Engineer: How can a small helical binder grip a site where greasy side chains sit beside arginines and other polar groups? It has to cover the first without burying the second unpartnered. The target is an HPt domain-containing protein from an unclassified Pseudomonas, and the binder has 63 residues.

Target sequence: MDSFFRYAQYHDVIFPDGMGDSKRLVAGFKGAECAVSAVKYLARGDRGRLLMFIQQVRSVNRSDVDVLLAAVDARDRIWVAKCAHKILGSAGVFKYESLVKHCGFMESACVNESWVVLVELSKRIKWLICQLDKSLAVLIAEEN

Starting binder: MNEEVEGIIDTVLRIEANPYASPEEKRKARRLLRKGMRLFLRYPDELSDETLTRLIILLIQHY

Predicted structure:
């Protein structure tokens, strides 16, 4: 499996078709709804704990994506890879598989992909984090 | 079991509070957090509410 096959995987994952068809995202990787479920599971039915975990997830994700984007702006491949690895770790805790996969792709891409690819990956990672943030905001409204 | 996870948490907090922690110490902190996660998954009812909360917050922040 060569660079063309890896590029095709990136294209399928990073740039889902614009038709609003979420089957490709669902078929390939779990989206934000799975991450919401994982956060609720970690809270073990305690509403105060759930709200605290939601606050931490939202705060960490916002901070981490800002640092990632700064590293991309600086064109520092080593720094970008470290940022992607950090986001991958926390995403794994709350089982956001789509985010885990994209961060893994970005780590690999830092080796020799163009900055066009890295910039597009960073935009997709930001979008995935924004989707989770929206879903967590809905969950907060439901718990109040 | 709760005491073992508390020891993990305290060790990780000490390492993360040290701005001069070596790369080796930082790797140790991540290994300890993975162990803490495994203990939680295997024995979920053995952690106090406080210890569970502290562990999950550290995992979100530092894993």

Analyst: Every structure and binding effect here is a prediction, and none comes from measurement. The binder meets the target mainly through its third helix, with a contribution from its second. Each variant is compared with the reference, the best design up to that point.

Engineer: Binder L58, in helix 3, has no steady contact with the target. What happens to binding with L58V?

Analyst: Predicted binding increases, so this becomes the reference. Valine makes no steady contact either, but binder M37 now rests on target G89 and V93, and binder F40 reaches V93. Binder Q61 loses a backbone hydrogen bond to target K86, and binder Y63 leaves V93. The smaller side chain may act indirectly, letting the helices settle differently.

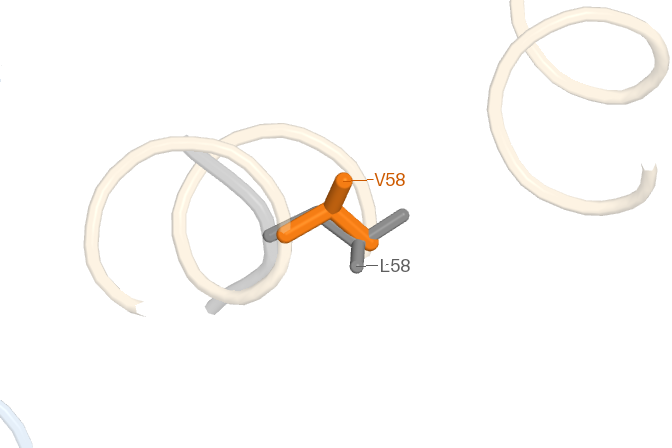
L58V, with no target residue near enough to draw; close-ups show the old side chain in gray, the new in orange and target residues in blue. These views use one predicted model apiece and draw its polar contacts as dashes; the text goes by what most predictions agree on, which may be fewer bonds.

Engineer: Binder T53, in helix 3, lies against target R49 and F53. Keep or toss T53V?

Analyst: Toss; predicted binding is far worse, and no reliable pose emerges. Valine has nearly threonine's shape, which suggests that the hydroxyl matters, although no hydrogen bond from it to the target appears.

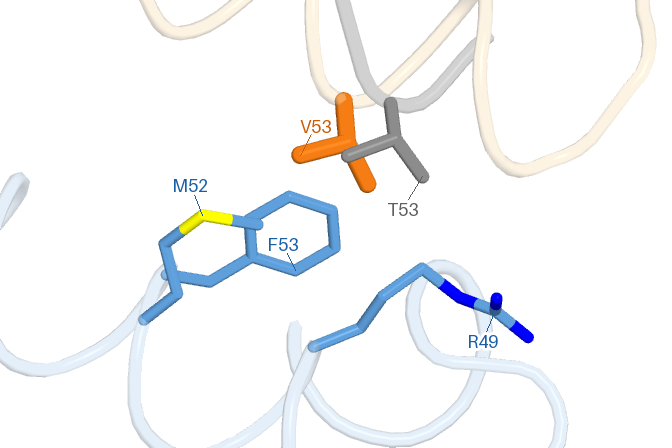
T53V overlaid on the reference pose, with target R49, M52 and F53.

Engineer: Binder D49, in helix 3, forms a salt bridge with target R49. Is D49Q likely to gain or lose affinity?

Analyst: Likely to lose a great deal, and the binder can no longer be placed with confidence. Glutamine can form hydrogen bonds but has no charge, so the lost attraction to arginine is a plausible cause.

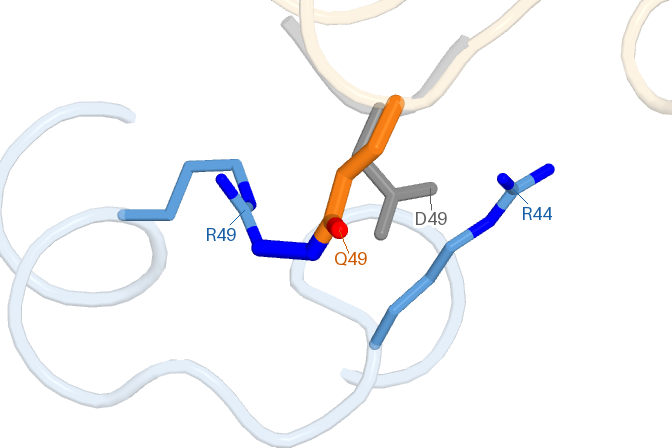
D49Q beside target R44 and R49.

Engineer: Binder M37, in helix 2, covers target G89 and V93. Is M37S a help, a hindrance or neither?

Analyst: A hindrance, by prediction. Serine makes no steady contact with the target. It is probably too short and polar for a surface that methionine's long, nonpolar side chain can reach.

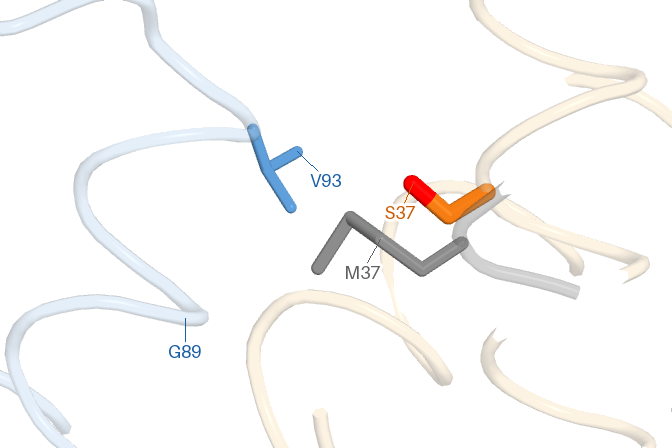
M37S with target G89 and V93.

Engineer: Binder I56, in helix 3, sits against target L42 and F53. What does I56M do to binding?

Analyst: Modelled binding decreases. Methionine keeps both contacts and adds target V93, but binder I57 loses touch with target F53. Reaching further is evidently not enough; the compact, branched isoleucine may fit better than a flexible chain.

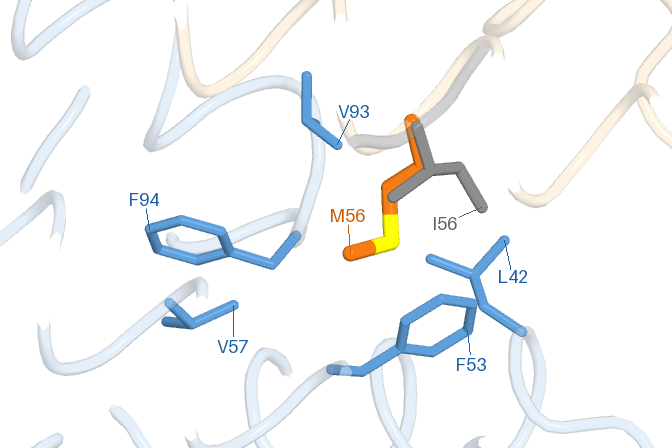
I56M among target L42, F53, V57, V93 and F94.

Engineer: Binder D45, in helix 2, makes a salt bridge with target R44. Is D45I one to keep?

Analyst: No; expected binding drops sharply, with no dependable pose. Isoleucine removes a negative charge and puts hydrocarbon beside an arginine, which likely leaves that group short of a partner.

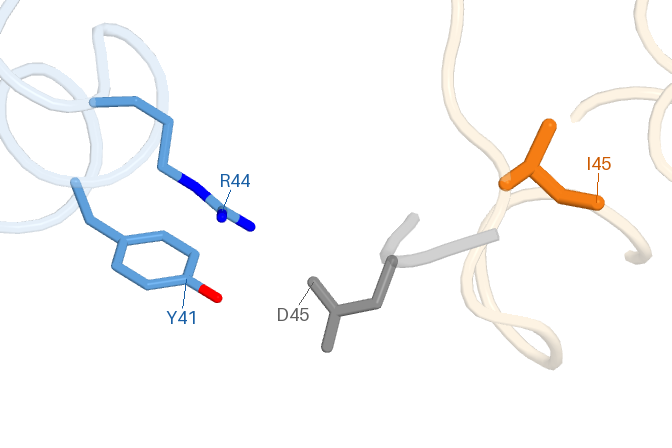
D45I overlaid on the reference pose, with target Y41 and R44.

Engineer: Binder L59, in helix 3, contacts target V93. Assess whether L59F gains or loses affinity.

Analyst: It is predicted to lose heavily. Phenylalanine still touches V93, but the pose shifts. Binder M37 comes off target G89, binder F40 off target V93, and binder T53 off target F53. The ring seems too bulky to fit without displacing the binder.

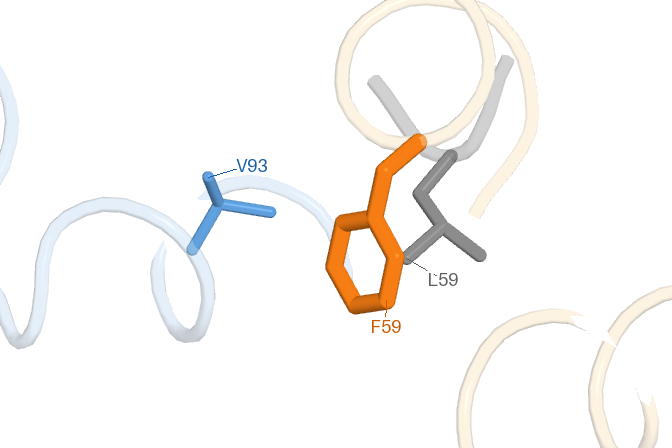
L59F next to target V93.

Engineer: Binder H62, in helix 3, only grazes target K86. What is your verdict on H62Q?

Analyst: A predicted hindrance. Glutamine has no steady target contact. Binder D49 gains packing against target R49, while binder L59 slips off target V93. That loss may contribute, but the contacts give no clear explanation.

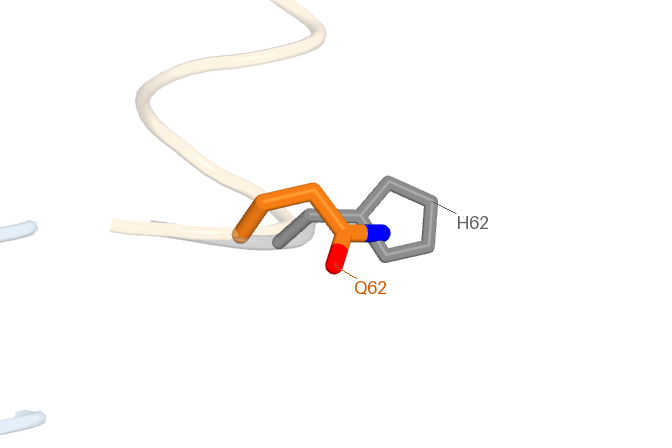
H62Q, with no target residue near enough to draw.

Engineer: Back to binder T53, against target R49 and F53. What happens with T53L?

Analyst: Predicted binding decreases steeply, and the pose is uncertain. Leucine could crowd the site, but size cannot explain the result with valine. Both remove the hydroxyl, so this position may need some polarity beside the arginine.

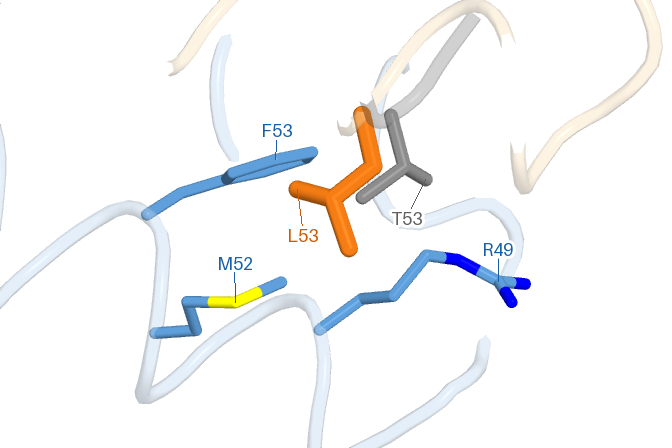
T53L overlaid on the reference pose, with target R49, M52 and F53.

Engineer: Binder I60, in helix 3, nestles against target Q56, V93 and F94, with a backbone hydrogen bond to target K86. Keep or toss I60N?

Analyst: Toss; computed binding worsens greatly, leaving no trustworthy pose. Asparagine lacks isoleucine's branch near the backbone, and its amide probably makes a poor surface for V93 and F94.

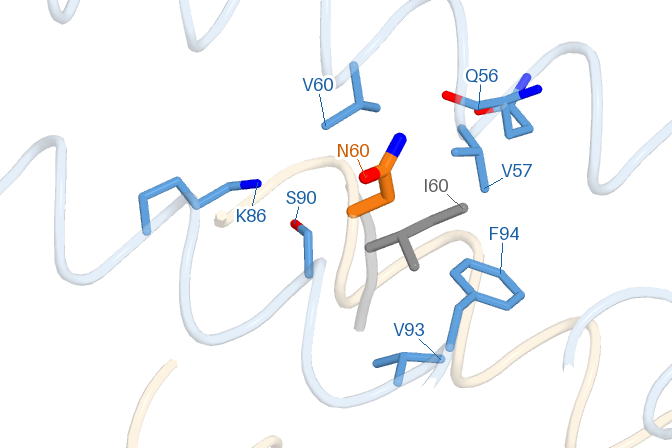
I60N overlaid on the reference pose, with target residues including Q56, S90, V93 and F94.

Engineer: Take the same binder I60, with the same contacts. Is I60T likely to gain or lose affinity?

Analyst: Likely to gain, and it becomes the reference. Threonine keeps the packing on target V93 and F94 and the backbone bond to K86, while adding a hydrogen bond to Q56 and a backbone one to S90. Elsewhere, binder D45 bonds to target Y41 and binder Y63 meets target H85, though binder T53 leaves target R49 and binder I57 leaves target F53. Unlike asparagine, threonine offers both a branch bearing a methyl and a hydroxyl, which plausibly suits this partly polar pocket.

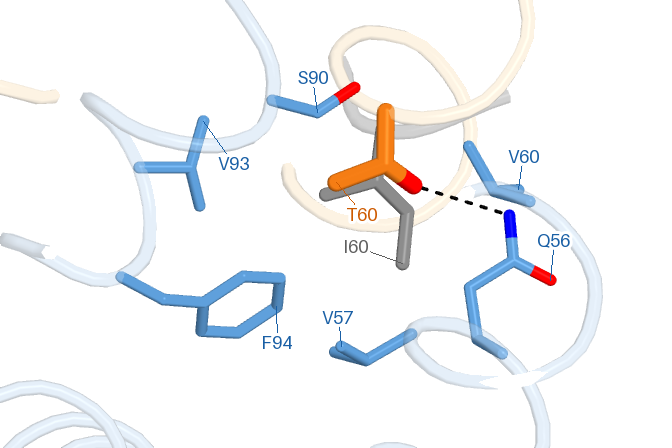
I60T with target residues including Q56, S90, V93 and F94.

Engineer: Binder H62 still just brushes target K86. Does H62Y help or hinder?

Analyst: Neither, really; predicted binding is about the same, so histidine stays. Tyrosine also only skims K86, and binder Y63 loses its contact with target H85. Given the glutamine result, a ring may be useful here, but the evidence is thin.

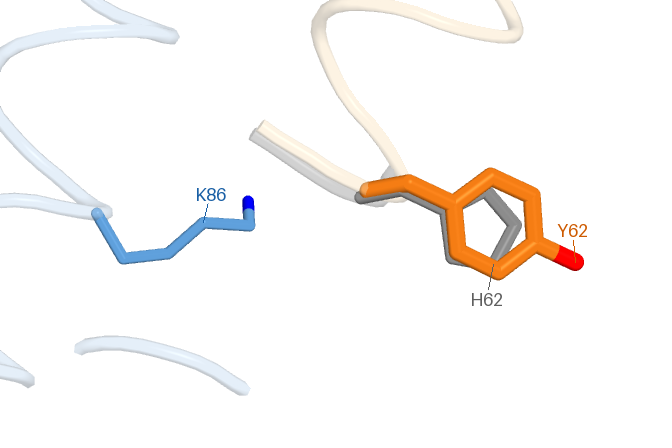
H62Y near target K86.

Engineer: Binder P44, in helix 2, has a backbone hydrogen bond with target R44. Suppose P44E is introduced. What follows?

Analyst: Predicted binding increases, making this the reference. The backbone bond remains and no new contact appears, so the contacts don't account for the gain. Extra negative charge near the arginine could help, as could freeing the backbone from proline's constraint.

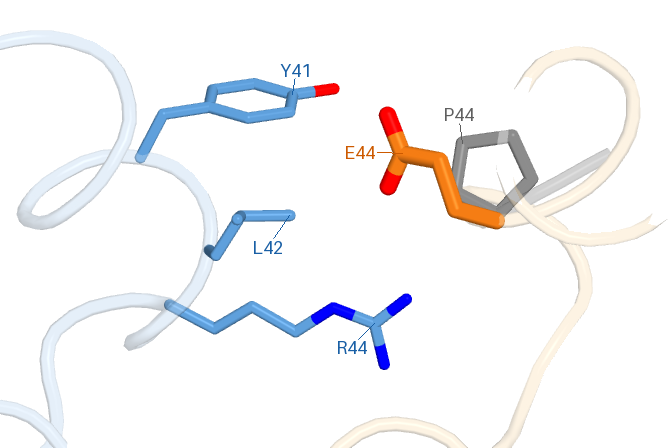
P44E with target Y41, L42 and R44.

Engineer: Binder T60 hydrogen-bonds to target Q56, has backbone bonds to K86 and S90, and touches V93 and F94. Keep or toss T60G?

Analyst: Toss; modelled binding is much worse, and no convincing pose remains. Glycine offers neither methyl nor hydroxyl and tends to loosen helices. The two residues that fare well here, isoleucine and threonine, both branch near the backbone, so that shape probably matters.

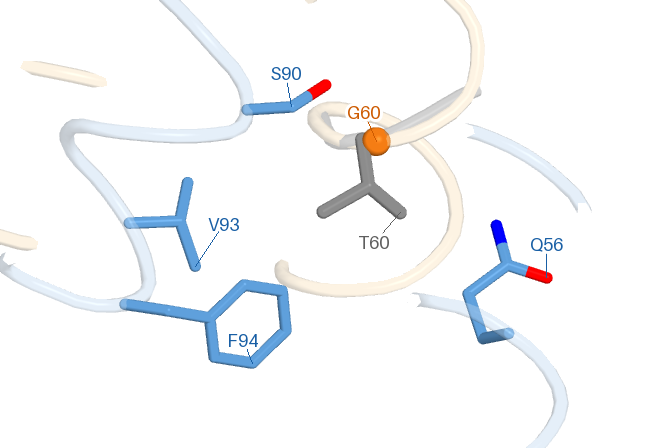
T60G overlaid on the reference pose, with target Q56, S90, V93 and F94.

Engineer: Binder D49 now forms salt bridges with target R44 and R49, and also leans on the latter. Would D49W gain or lose affinity?

Analyst: It is expected to lose a lot. Tryptophan lies against target D46 and R49, but both salt bridges go. Binder L47 loses its backbone bond to target R44, and binder L52 loses its packing there. As with glutamine, the missing charge is the likely cause, and added surface does not make up for it.

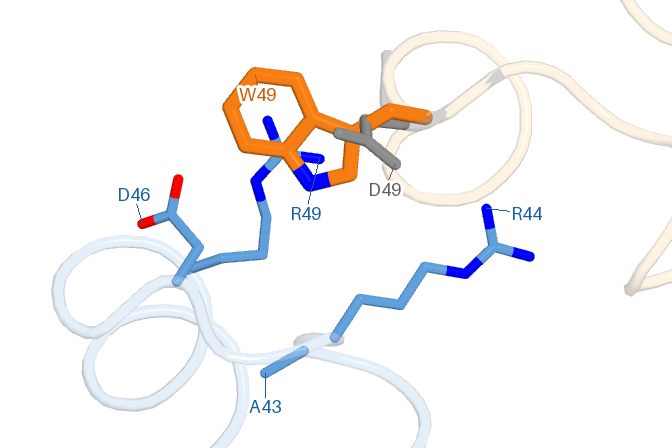
D49W with target A43, R44, D46 and R49.

Engineer: Binder S48, in the loop before helix 3, makes only glancing contact with target R44. Your verdict on S48G?

Analyst: Neither help nor hindrance in the prediction, so serine stays. Glycine has the same marginal contact, suggesting that this side chain contributes little.

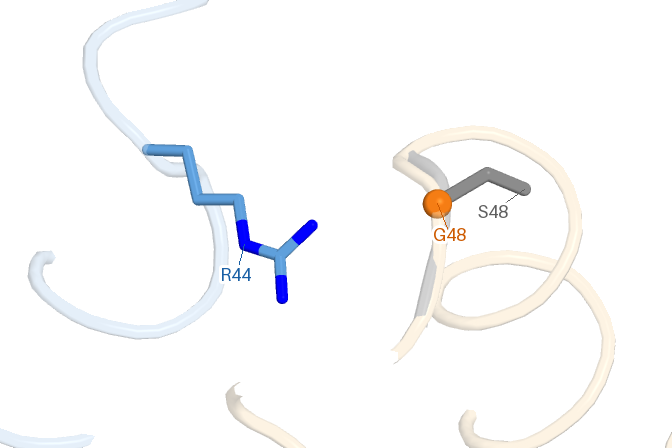
S48G near target R44.

Engineer: Binder I56 now touches target L42, F53, V93 and F94. What happens to binding with I56A?

Analyst: Predicted binding falls sharply. Alanine keeps L42 and F53 but no longer reaches V93 or F94. Binder E44 gains a salt bridge with target K95, binder D49 packs against target R44, and binder L52 against target L42. However, binder E44 and L47 lose their backbone bonds to target R44, and binder D49 its salt bridge with target R49. Alanine probably underfills the patch; taken with methionine, this suggests that both bulk and shape count.

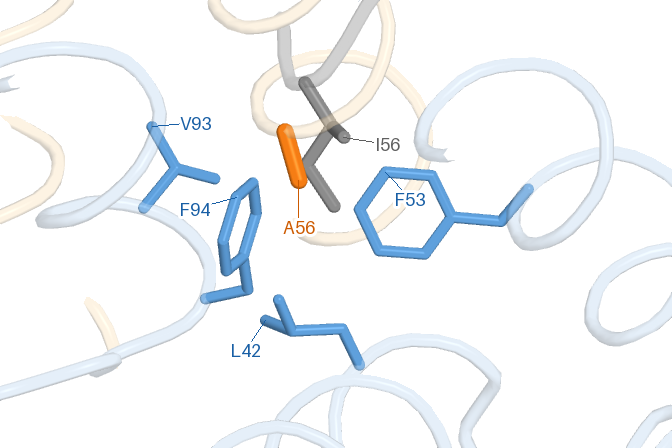
I56A among target L42, F53, V93 and F94.

Engineer: Which design comes out best overall?

Analyst: The one carrying L58V, I60T and P44E. It is predicted to bind far better than the starting design, with a confidently modelled interface.

Final binder: MNEEVEGIIDTVLRIEANPYASPEEKRKARRLLRKGMRLFLRYEDELSDETLTRLIIVLTQHY

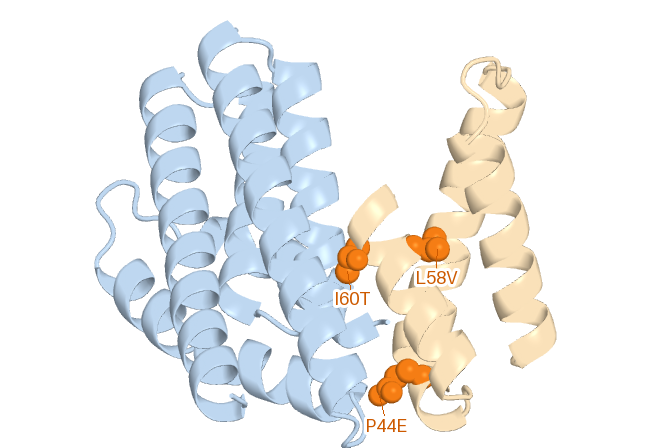
The whole final complex, with the target in pale blue, the binder in pale orange and the side chains that differ from the start as orange spheres.

Engineer: So what does this target want from a binder?

Analyst: The predictions favor closely fitted nonpolar side chains over target L42, F53, G89, V93 and F94. On the binder, that means branched isoleucine at 56, leucine at 59 and long methionine at 37, with F40 alongside. Binder position 60 does best with threonine, which packs against that patch while hydrogen-bonding to target Q56, and position 53 also prefers threonine.

Around target R44 and R49, they favor acidic binder residues: aspartate at 49 and 45, and glutamate at 44, though the reason for that last preference is unclear. Valine is favored over leucine at binder 58, apparently indirectly, while binder 48 tolerates glycine and 62 tolerates tyrosine but not glutamine.

They argue against removing the binder's charge at 45 or 49, making 53 purely nonpolar, truncating 37, 56 or 60, and using methionine at 56, phenylalanine at 59 or asparagine at 60.